Reshaping a nanobody against archaeal elongation factor 1-beta

The site on archaeal elongation factor 1-beta posed a mixed chemical problem. Hydrophobic side chains lay among glutamates and exposed backbone, spread over strands and loops. A binder to such a surface has to cover the nonpolar parts while making up for the water it strips from the polar ones. All structures and binding outcomes here were computational estimates, and none was measured.

Target sequence: MGEVVASLKLLPAEADTDLEALKKKLAETLPSEVRIYKFEEEPIAFGLKALIAHLVLPEDQTGKMEEVEEAVKKVEGVGEVEVLMVRRF

Starting nanobody: EVQLVESGGGVVQPGGSLRLSCAASGFTISSYIMYWYRQAAGIERELIAAINPRGELYYVDSVKGRFTISRDNSENTMYLQMNSLRAEDTGLYYCARFNSPSDDGSGGRGGFSWGQGTLVTVSS

Predicted structure:
Amino acid sequence: MGEVVASLKLLPAEADTDLEALKKKLAETLPSEVRIYKFEEEPIAFGLKALIAHLVLPEDQTGKMEEVEEAVKKVEGVGEVEVLMVRRF
Amino acid sequence: EVQLVESGGGVVQPGGSLRLSCAASGFTISSYIMYWYRQAAGIERELIAAINPRGELYYVDSVKGRFTISRDNSENTMYLQMNSLRAEDTGLYYCARFNSPSDDGSGGRGGFSWGQGTLVTVSS
């Protein structure tokens, strides 16, 4: 069974976005076949931080990456989503 | 309507200088955190400089001492003065505003508003 790792950068919706709450909401919101492999935090300036989510999802499911990206965009606290990388796991 | 329009990009030799402008409309530029980002081909956008409402400045290490961010509140315009340009500075330069959903009445999620970018090419 083929899997890919997708690395997404999540830009905060607000200056005081609670990244721990955001991580929890992401875990509750993502489709069941998507696993969270790892989180990283990246400073932006003036106390803002981006959240980098590394997700593992099935290869060969048409539209799955788009589905994940759209689901992540709708999570409270996410202002913008940027796909950094997609590679085989 | 929030608009950001970058200008001032061009072709320049290594060691040269350019001044980029970001003309803002639909909001008061001094009320928001404003950013310059750049994007080289095949790479994610990278933050290079920022200025906040208090006038505090931020630069990434690779541009410190060479780039200067500023703004002119009477013209509602942000600038990036780029000196001692290097081939590595080639890329599409964006200005961006950090949004505040509660302040701008967008009804949606916050995040960033982006311009279309202005191209800087440093080549000999």

Residues were numbered sequentially along each chain, not by an antibody convention. Each round made replacements in the working design, the best nanobody up to that point.

Round 1 made F98Y+P101A in CDR3. Phe98 had rested against target residues Pro12 through Ala15 and Leu48, and Pro101 against target Glu14. The predicted effect on the binder's hold was a tightening, and this became the working design. Tyr98 contacted target Leu11, Pro12 and Leu48 and hydrogen-bonded to the Pro12 backbone. Binder Ala101 and Gly110 formed backbone hydrogen bonds with target Ala13 and Glu80, respectively, while binder Trp114 let go of Glu80. Alanine has the backbone NH that proline lacks, which may have helped, but this round could not separate the two replacements.

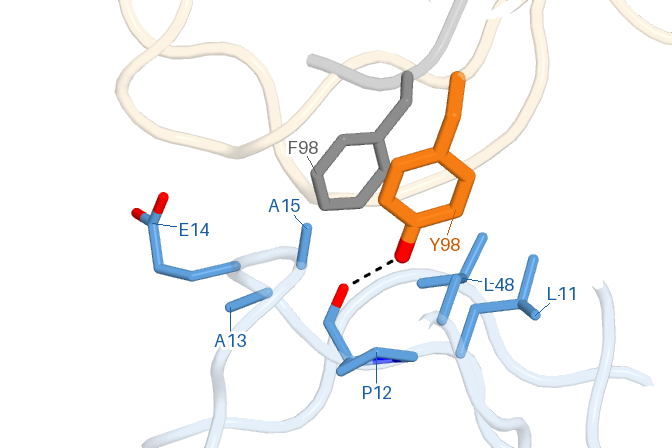
F98Y beside target Leu11 through Ala15 and Leu48, with the old side chain gray, the new one orange and target residues blue. Throughout, dashed lines are the polar contacts of just the one model drawn; the discussion ignores those that don't recur across predictions.

Round 2 tried S100R+G110E. Ser100 had touched target Glu14 and bonded to the Ala15 backbone, and Gly110 had paired with the target backbone at Glu80. The combination was predicted to be strongly unfavorable and was dropped. No reliable binding pose emerged. Both small residues had sat against target backbone, where long side chains may not fit.

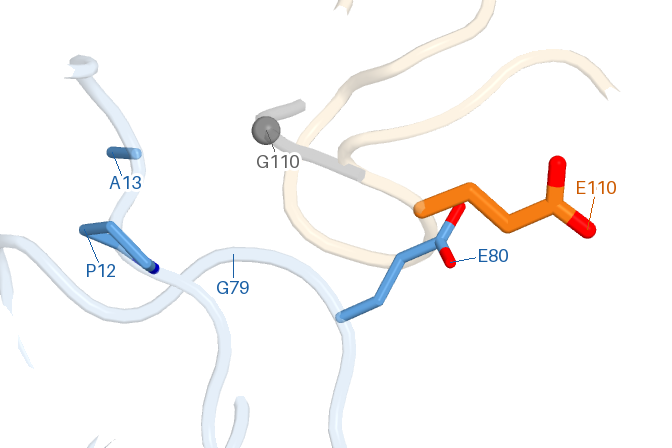
G110E laid onto the earlier design's pose, with target Pro12, Ala13, Gly79 and Glu80.

Round 3 tried R54D in CDR2, where Arg54 had no lasting target contact. Were it adopted, the target was expected to be held about equally tightly, and the working design stayed unchanged. Asp54 also stood clear of the target, which probably explained why reversing the charge mattered little.

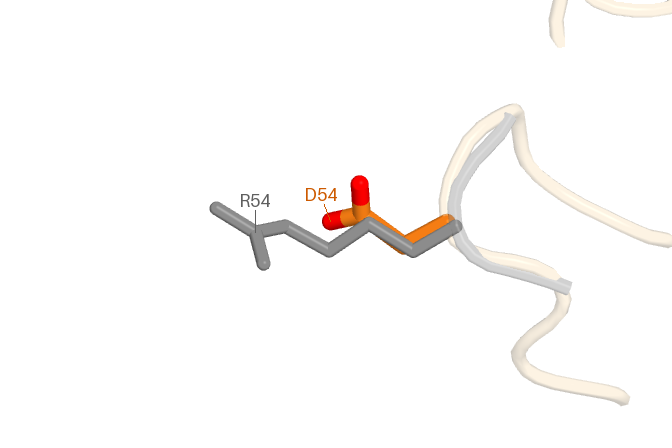
R54D with the old binder laid onto the new pose and no target residue near enough to draw.

Round 4 made I33V in CDR1, where Ile33 had leaned on target Phe46. Predicted binding surpassed that of the working design, and Val33 was carried forward. Valine still touched Phe46. Being one carbon smaller, it may have let the ring settle more comfortably, though the contacts did not show why.

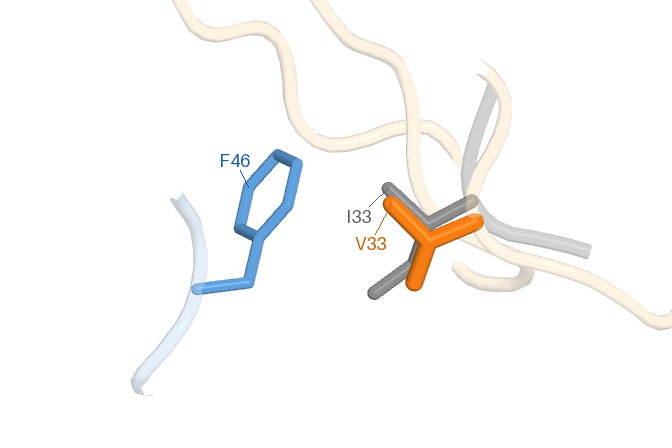
I33V beside target Phe46.

Round 5 tried I51L+L57I, at CDR2 residues that had only grazed target Phe46. The modelled hold was neither tighter nor looser, and the pair was not kept. Both new side chains remained marginal to the interface, as might be expected of swaps between isomers.

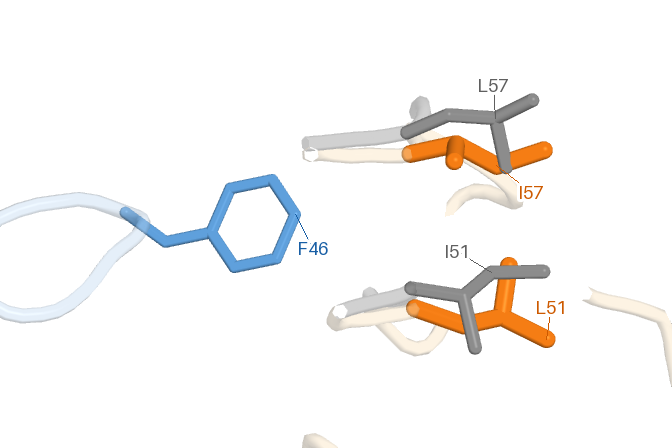
I51L+L57I beside target Phe46.

Round 6 revisited the same glancing contacts with I51V+L57P. This was computed to be highly unfavorable for binding and was set aside. The variant could not be placed on the target with confidence. Proline may have distorted the strand leading into binder Tyr58, although a contribution from Val51 could not be excluded.

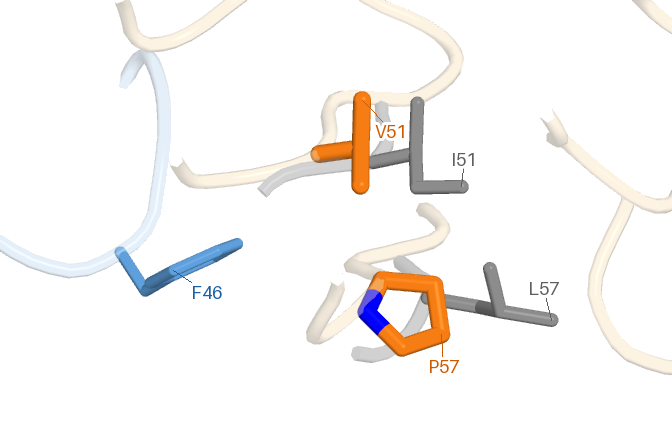
I51V+L57P beside target Phe46.

Round 7 tried R109K. Arg109 had lain against target Gly79 and Glu80 and hydrogen-bonded to the Gly79 backbone. With lysine, the target was predicted to be held about as tightly, and arginine stayed. Lys109 kept the packing without the hydrogen bond, suggesting that this bond was dispensable.

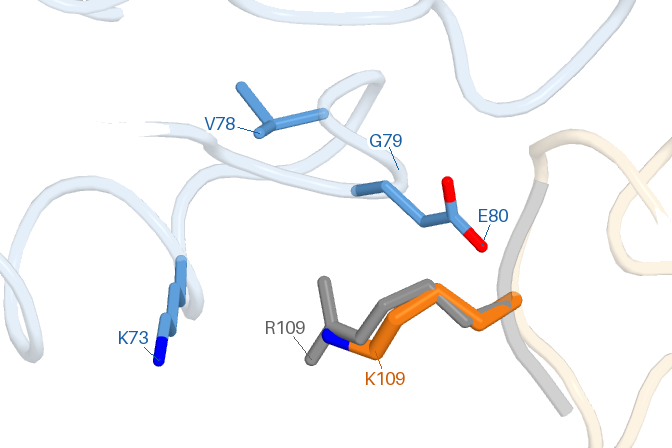
R109K beside target Lys73, Val78, Gly79 and Glu80.

Round 8 made V33Y+G110N. Val33 had touched target Phe46, and Gly110 the backbone of target Glu80. Predicted binding trailed far behind the working design, which was retained. No dependable complex was obtained. Both replacements added bulk at close contacts, so either could have caused crowding.

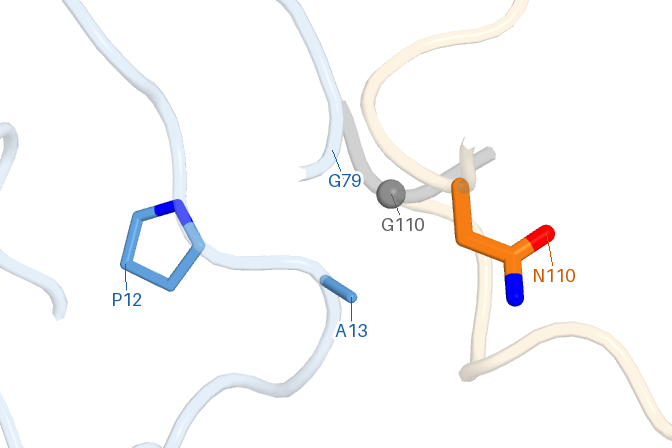
G110N beside target Pro12, Ala13 and Gly79.

Round 9 tried Y98F+A101S. Tyr98 had contacted target Leu11, Pro12 and Leu48, and Ala101 had bonded to the backbone of target Ala13. The computed effect was a looser hold, and the pair was discarded. Phe98 lost the hydrogen bond to target Pro12, while Ser101 kept the Ala13 bond and, along with binder Ser102, gained bonding to target Glu14. The new bonds may not have repaid the cost of taking water from a carboxylate.

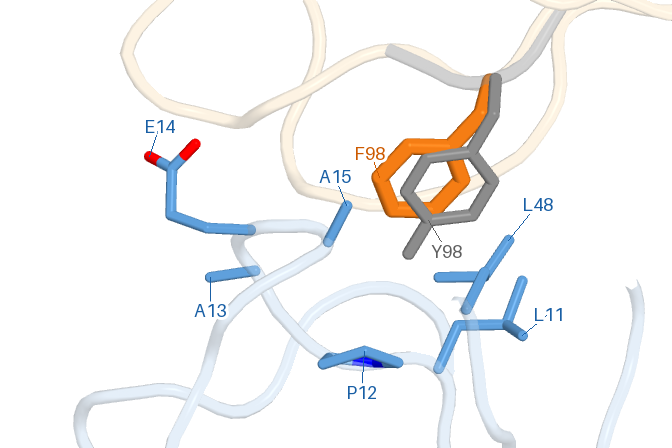
Y98F beside target Leu11 through Ala15 and Leu48.

Round 10 made G110W alone, at the glycine paired with target Glu80. The prediction was sharply unfavorable, and glycine stayed. There was no trustworthy pose to inspect, but here a single replacement was responsible. The close approach of the two backbones probably left no room for an indole, or the loop needed glycine's flexibility.

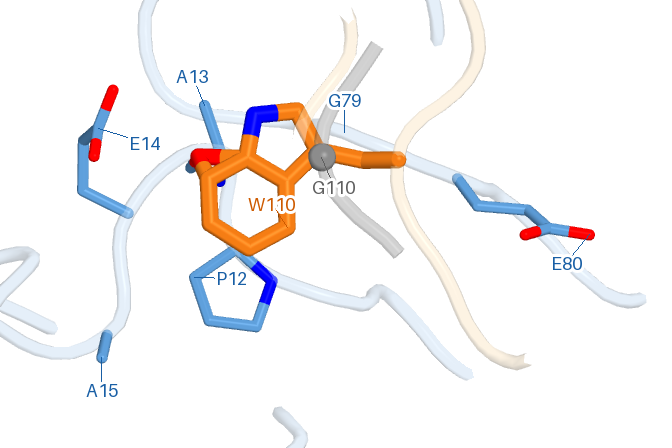
G110W beside target Pro12 through Ala15, Gly79 and Glu80.

Round 11 tried A50L+R109H. Ala50 had touched target Phe46, and Arg109 target Gly79 and Glu80. If adopted, the pair was expected to hold the target much more weakly, so it was left behind. The binding geometry was unresolved. Leucine might have filled space needed by Phe46, or histidine might have lacked the reach and charge shared by arginine and lysine.

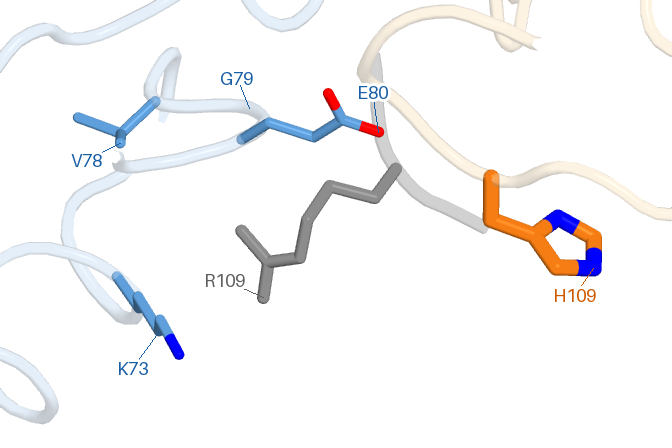
R109H laid onto the earlier design's pose, with target Lys73, Val78, Gly79 and Glu80.

Round 12 made Y35F+G110R. Tyr35 had rested on target Ile44, and Gly110 had bonded to target Glu80. Modelled binding fell far short of the working design, and neither replacement was kept. No convincing pose was found. Losing glycine was a plausible cause given round 10, so the value of the Tyr35 hydroxyl remained unknown.

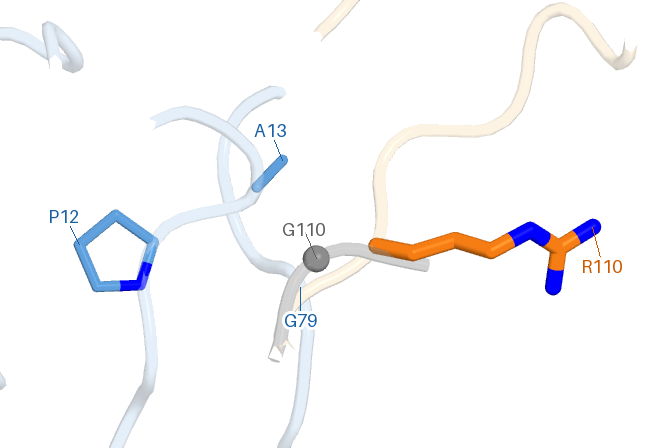
G110R beside target Pro12, Ala13 and Gly79.

Round 13 tried Y35K+Y58T. Tyr35 had covered target Ile44, and Tyr58 target Ala45 and Phe46. The predicted hold was far looser, and both tyrosines stayed. New contacts could not be assigned reliably. Trading aromatic rings for a charged chain and a short polar one probably removed cover from this hydrophobic patch.

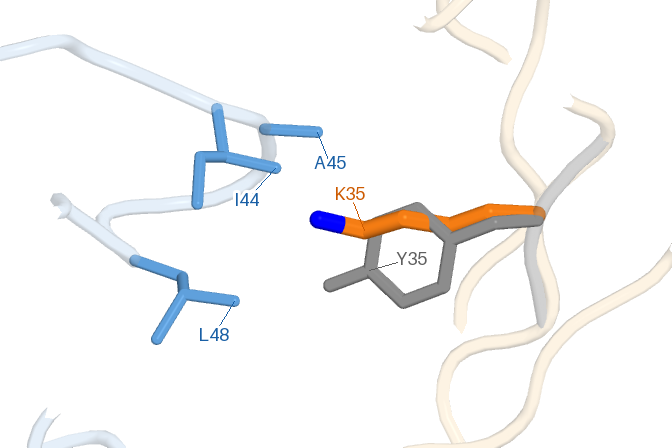
Y35K laid onto the earlier design's pose, with target Ile44, Ala45 and Leu48.

Round 14 made Y98R+S102D. Tyr98 had sat among target Leu11, Pro12 and Leu48, while Ser102 had just brushed target Glu14. The pair was computed to be very unfavorable and was rejected. The complex had no well-defined arrangement. Arginine may have brought charge into a nonpolar spot, and aspartate may have repelled Glu14.

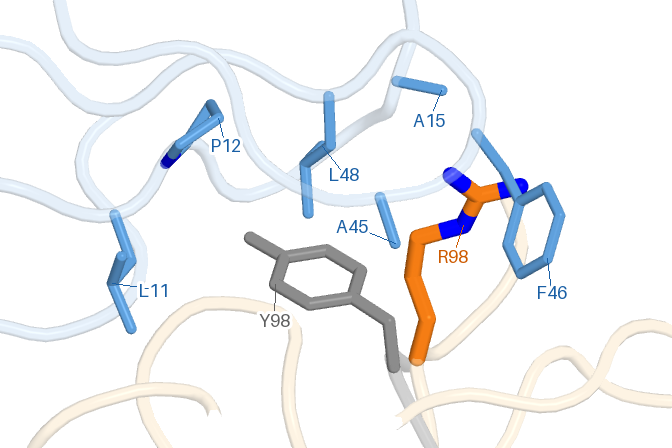
Y98R beside target Leu11, Pro12, Ala15, Ala45, Phe46 and Leu48.

Round 15 tried N52M+Y58V. Both original residues had bordered target Phe46, with Tyr58 also on target Ala45. With these replacements, the target was predicted to be held far more weakly, and the working design stood. No credible pose resulted. Loss of the Tyr58 ring was a suspect shared with round 13, but was not isolated in either.

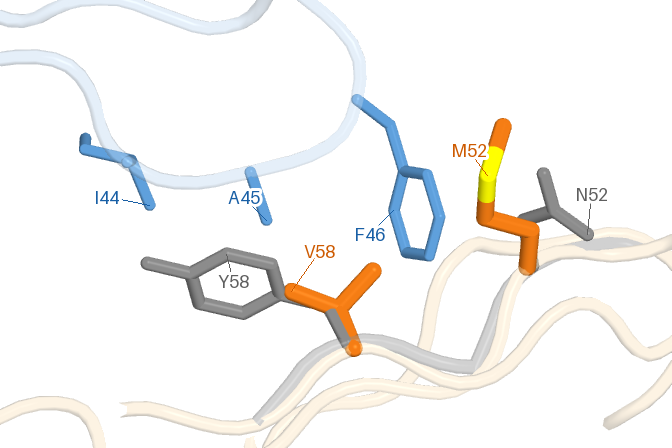
N52M+Y58V laid onto the earlier design's pose, with target Ile44, Ala45 and Phe46.

Round 16 made V33D+A101P. Val33 had contacted target Phe46, and Ala101 the backbone of target Ala13. Computed binding trailed that of the working design, and the variant was dropped. Asp33 still met Phe46. Pro101 touched target Glu14 but lost the Ala13 bond, and binder Ser100 lost its grip on Glu14. Either the missing backbone bond or a carboxylate against the aromatic ring could have been costly.

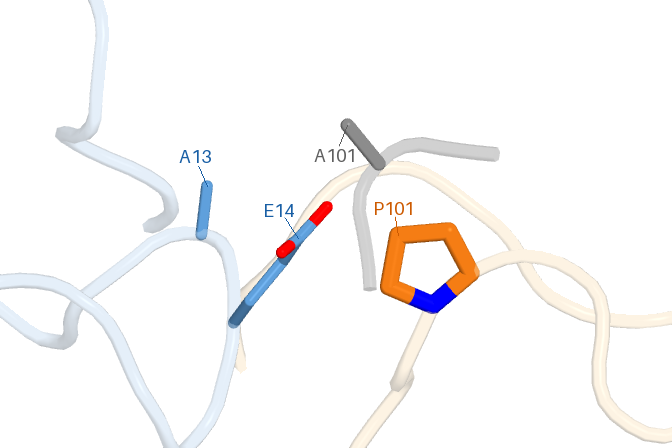
A101P with the old binder laid onto the new pose, beside target Ala13 and Glu14.

Round 17 tried Y98F alone, removing the hydroxyl from the tyrosine bonded to the backbone of target Pro12. The predicted hold was essentially unchanged, and Tyr98 stayed. Phe98 contacted target Leu11, Pro12, Ala15 and Leu48 without that bond. The hydroxyl therefore seemed optional, pointing to position 101 as the likelier influence in rounds 1 and 9.

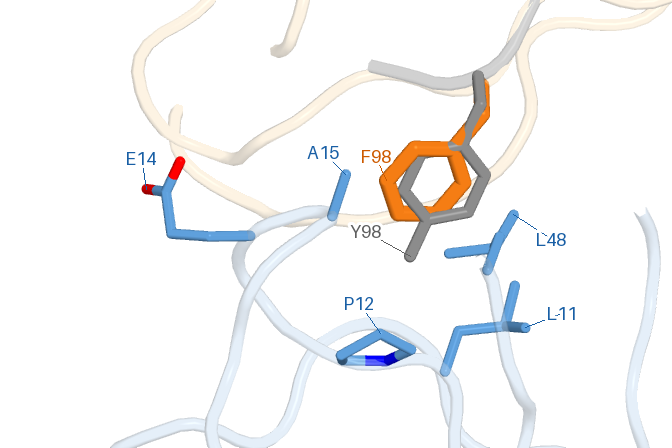
Y98F beside target Leu11, Pro12, Glu14, Ala15 and Leu48.

Round 18 made I29F+R54D, at positions with no persistent target contact. The prediction was favorable, and the variant became the working design. Neither new residue engaged the target, but binder Ala101 gained packing against target Ala13, and binder Arg109 shifted its packing from target Gly79 to Lys73. Since R54D alone had been neutral earlier, an indirect effect of Phe29 was plausible, though the contacts did not establish a cause.

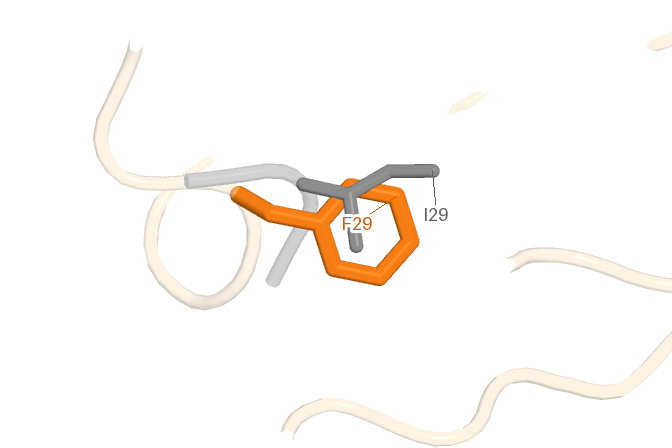
I29F, with no target residue near enough to draw.

Round 19 tried Y98V, at the ring lying against target Leu11, Pro12 and Leu48. Were valine adopted, the target was expected to be held much more weakly, so tyrosine remained. The variant had no reliable placement. Valine was probably too short to span a patch that either aromatic residue could cover.

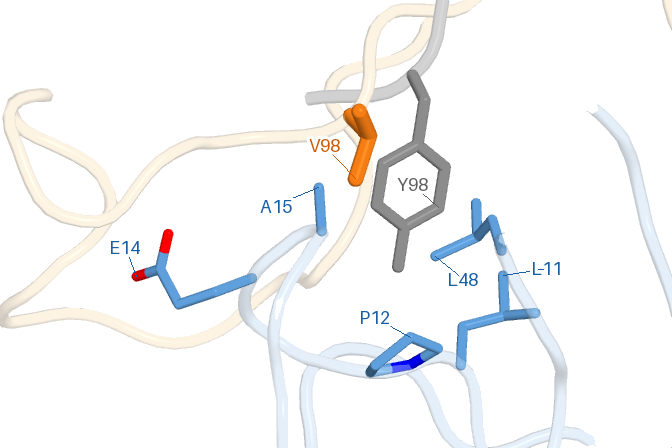
Y98V beside target Leu11, Pro12, Glu14, Ala15 and Leu48.

The best design came from round 18 and carried I29F+I33V+R54D+F98Y+P101A. Its predicted binding was far better than that of the starting nanobody, with moderate confidence in the modelled interface.

Final sequence: EVQLVESGGGVVQPGGSLRLSCAASGFTFSSYVMYWYRQAAGIERELIAAINPDGELYYVDSVKGRFTISRDNSENTMYLQMNSLRAEDTGLYYCARYNSASDDGSGGRGGFSWGQGTLVTVSS

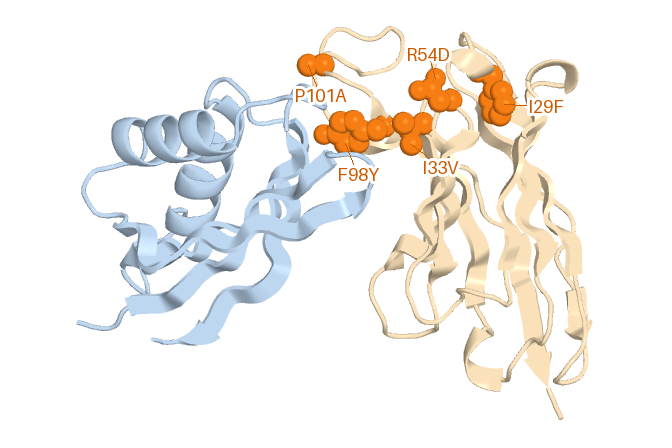
The whole final complex, with the target pale blue, the binder pale orange and side chains that differ from the start as orange spheres.

Overall, the predictions favored a binder that surrounded target Phe46, using compact Val33 and Ala50 together with Asn52, Glu56 and the Tyr58 ring. Binder Tyr35, Leu47 and Phe112 supplied hydrophobic cover for target Ile44. Binder position 98 called for an aromatic ring, tyrosine or phenylalanine, over target Leu11, Pro12 and Leu48. Away from the interface, Phe29 with Asp54 was favored for reasons that remained unclear.

On the polar side, the predictions favored backbone pairing through small CDR3 residues, with alanine at 101 facing target Ala13 and glycine at 110 facing target Glu80. Binder serines 100 and 102 met target Glu14, and either arginine or lysine served at 109. The clearest things to avoid were bulk at 110 and a short side chain at 98. Paired replacements argued more tentatively against proline at 57 or 101, larger residues at 33, 50 or 100, loss of the ring at 58, and charge against the target's hydrophobic patches.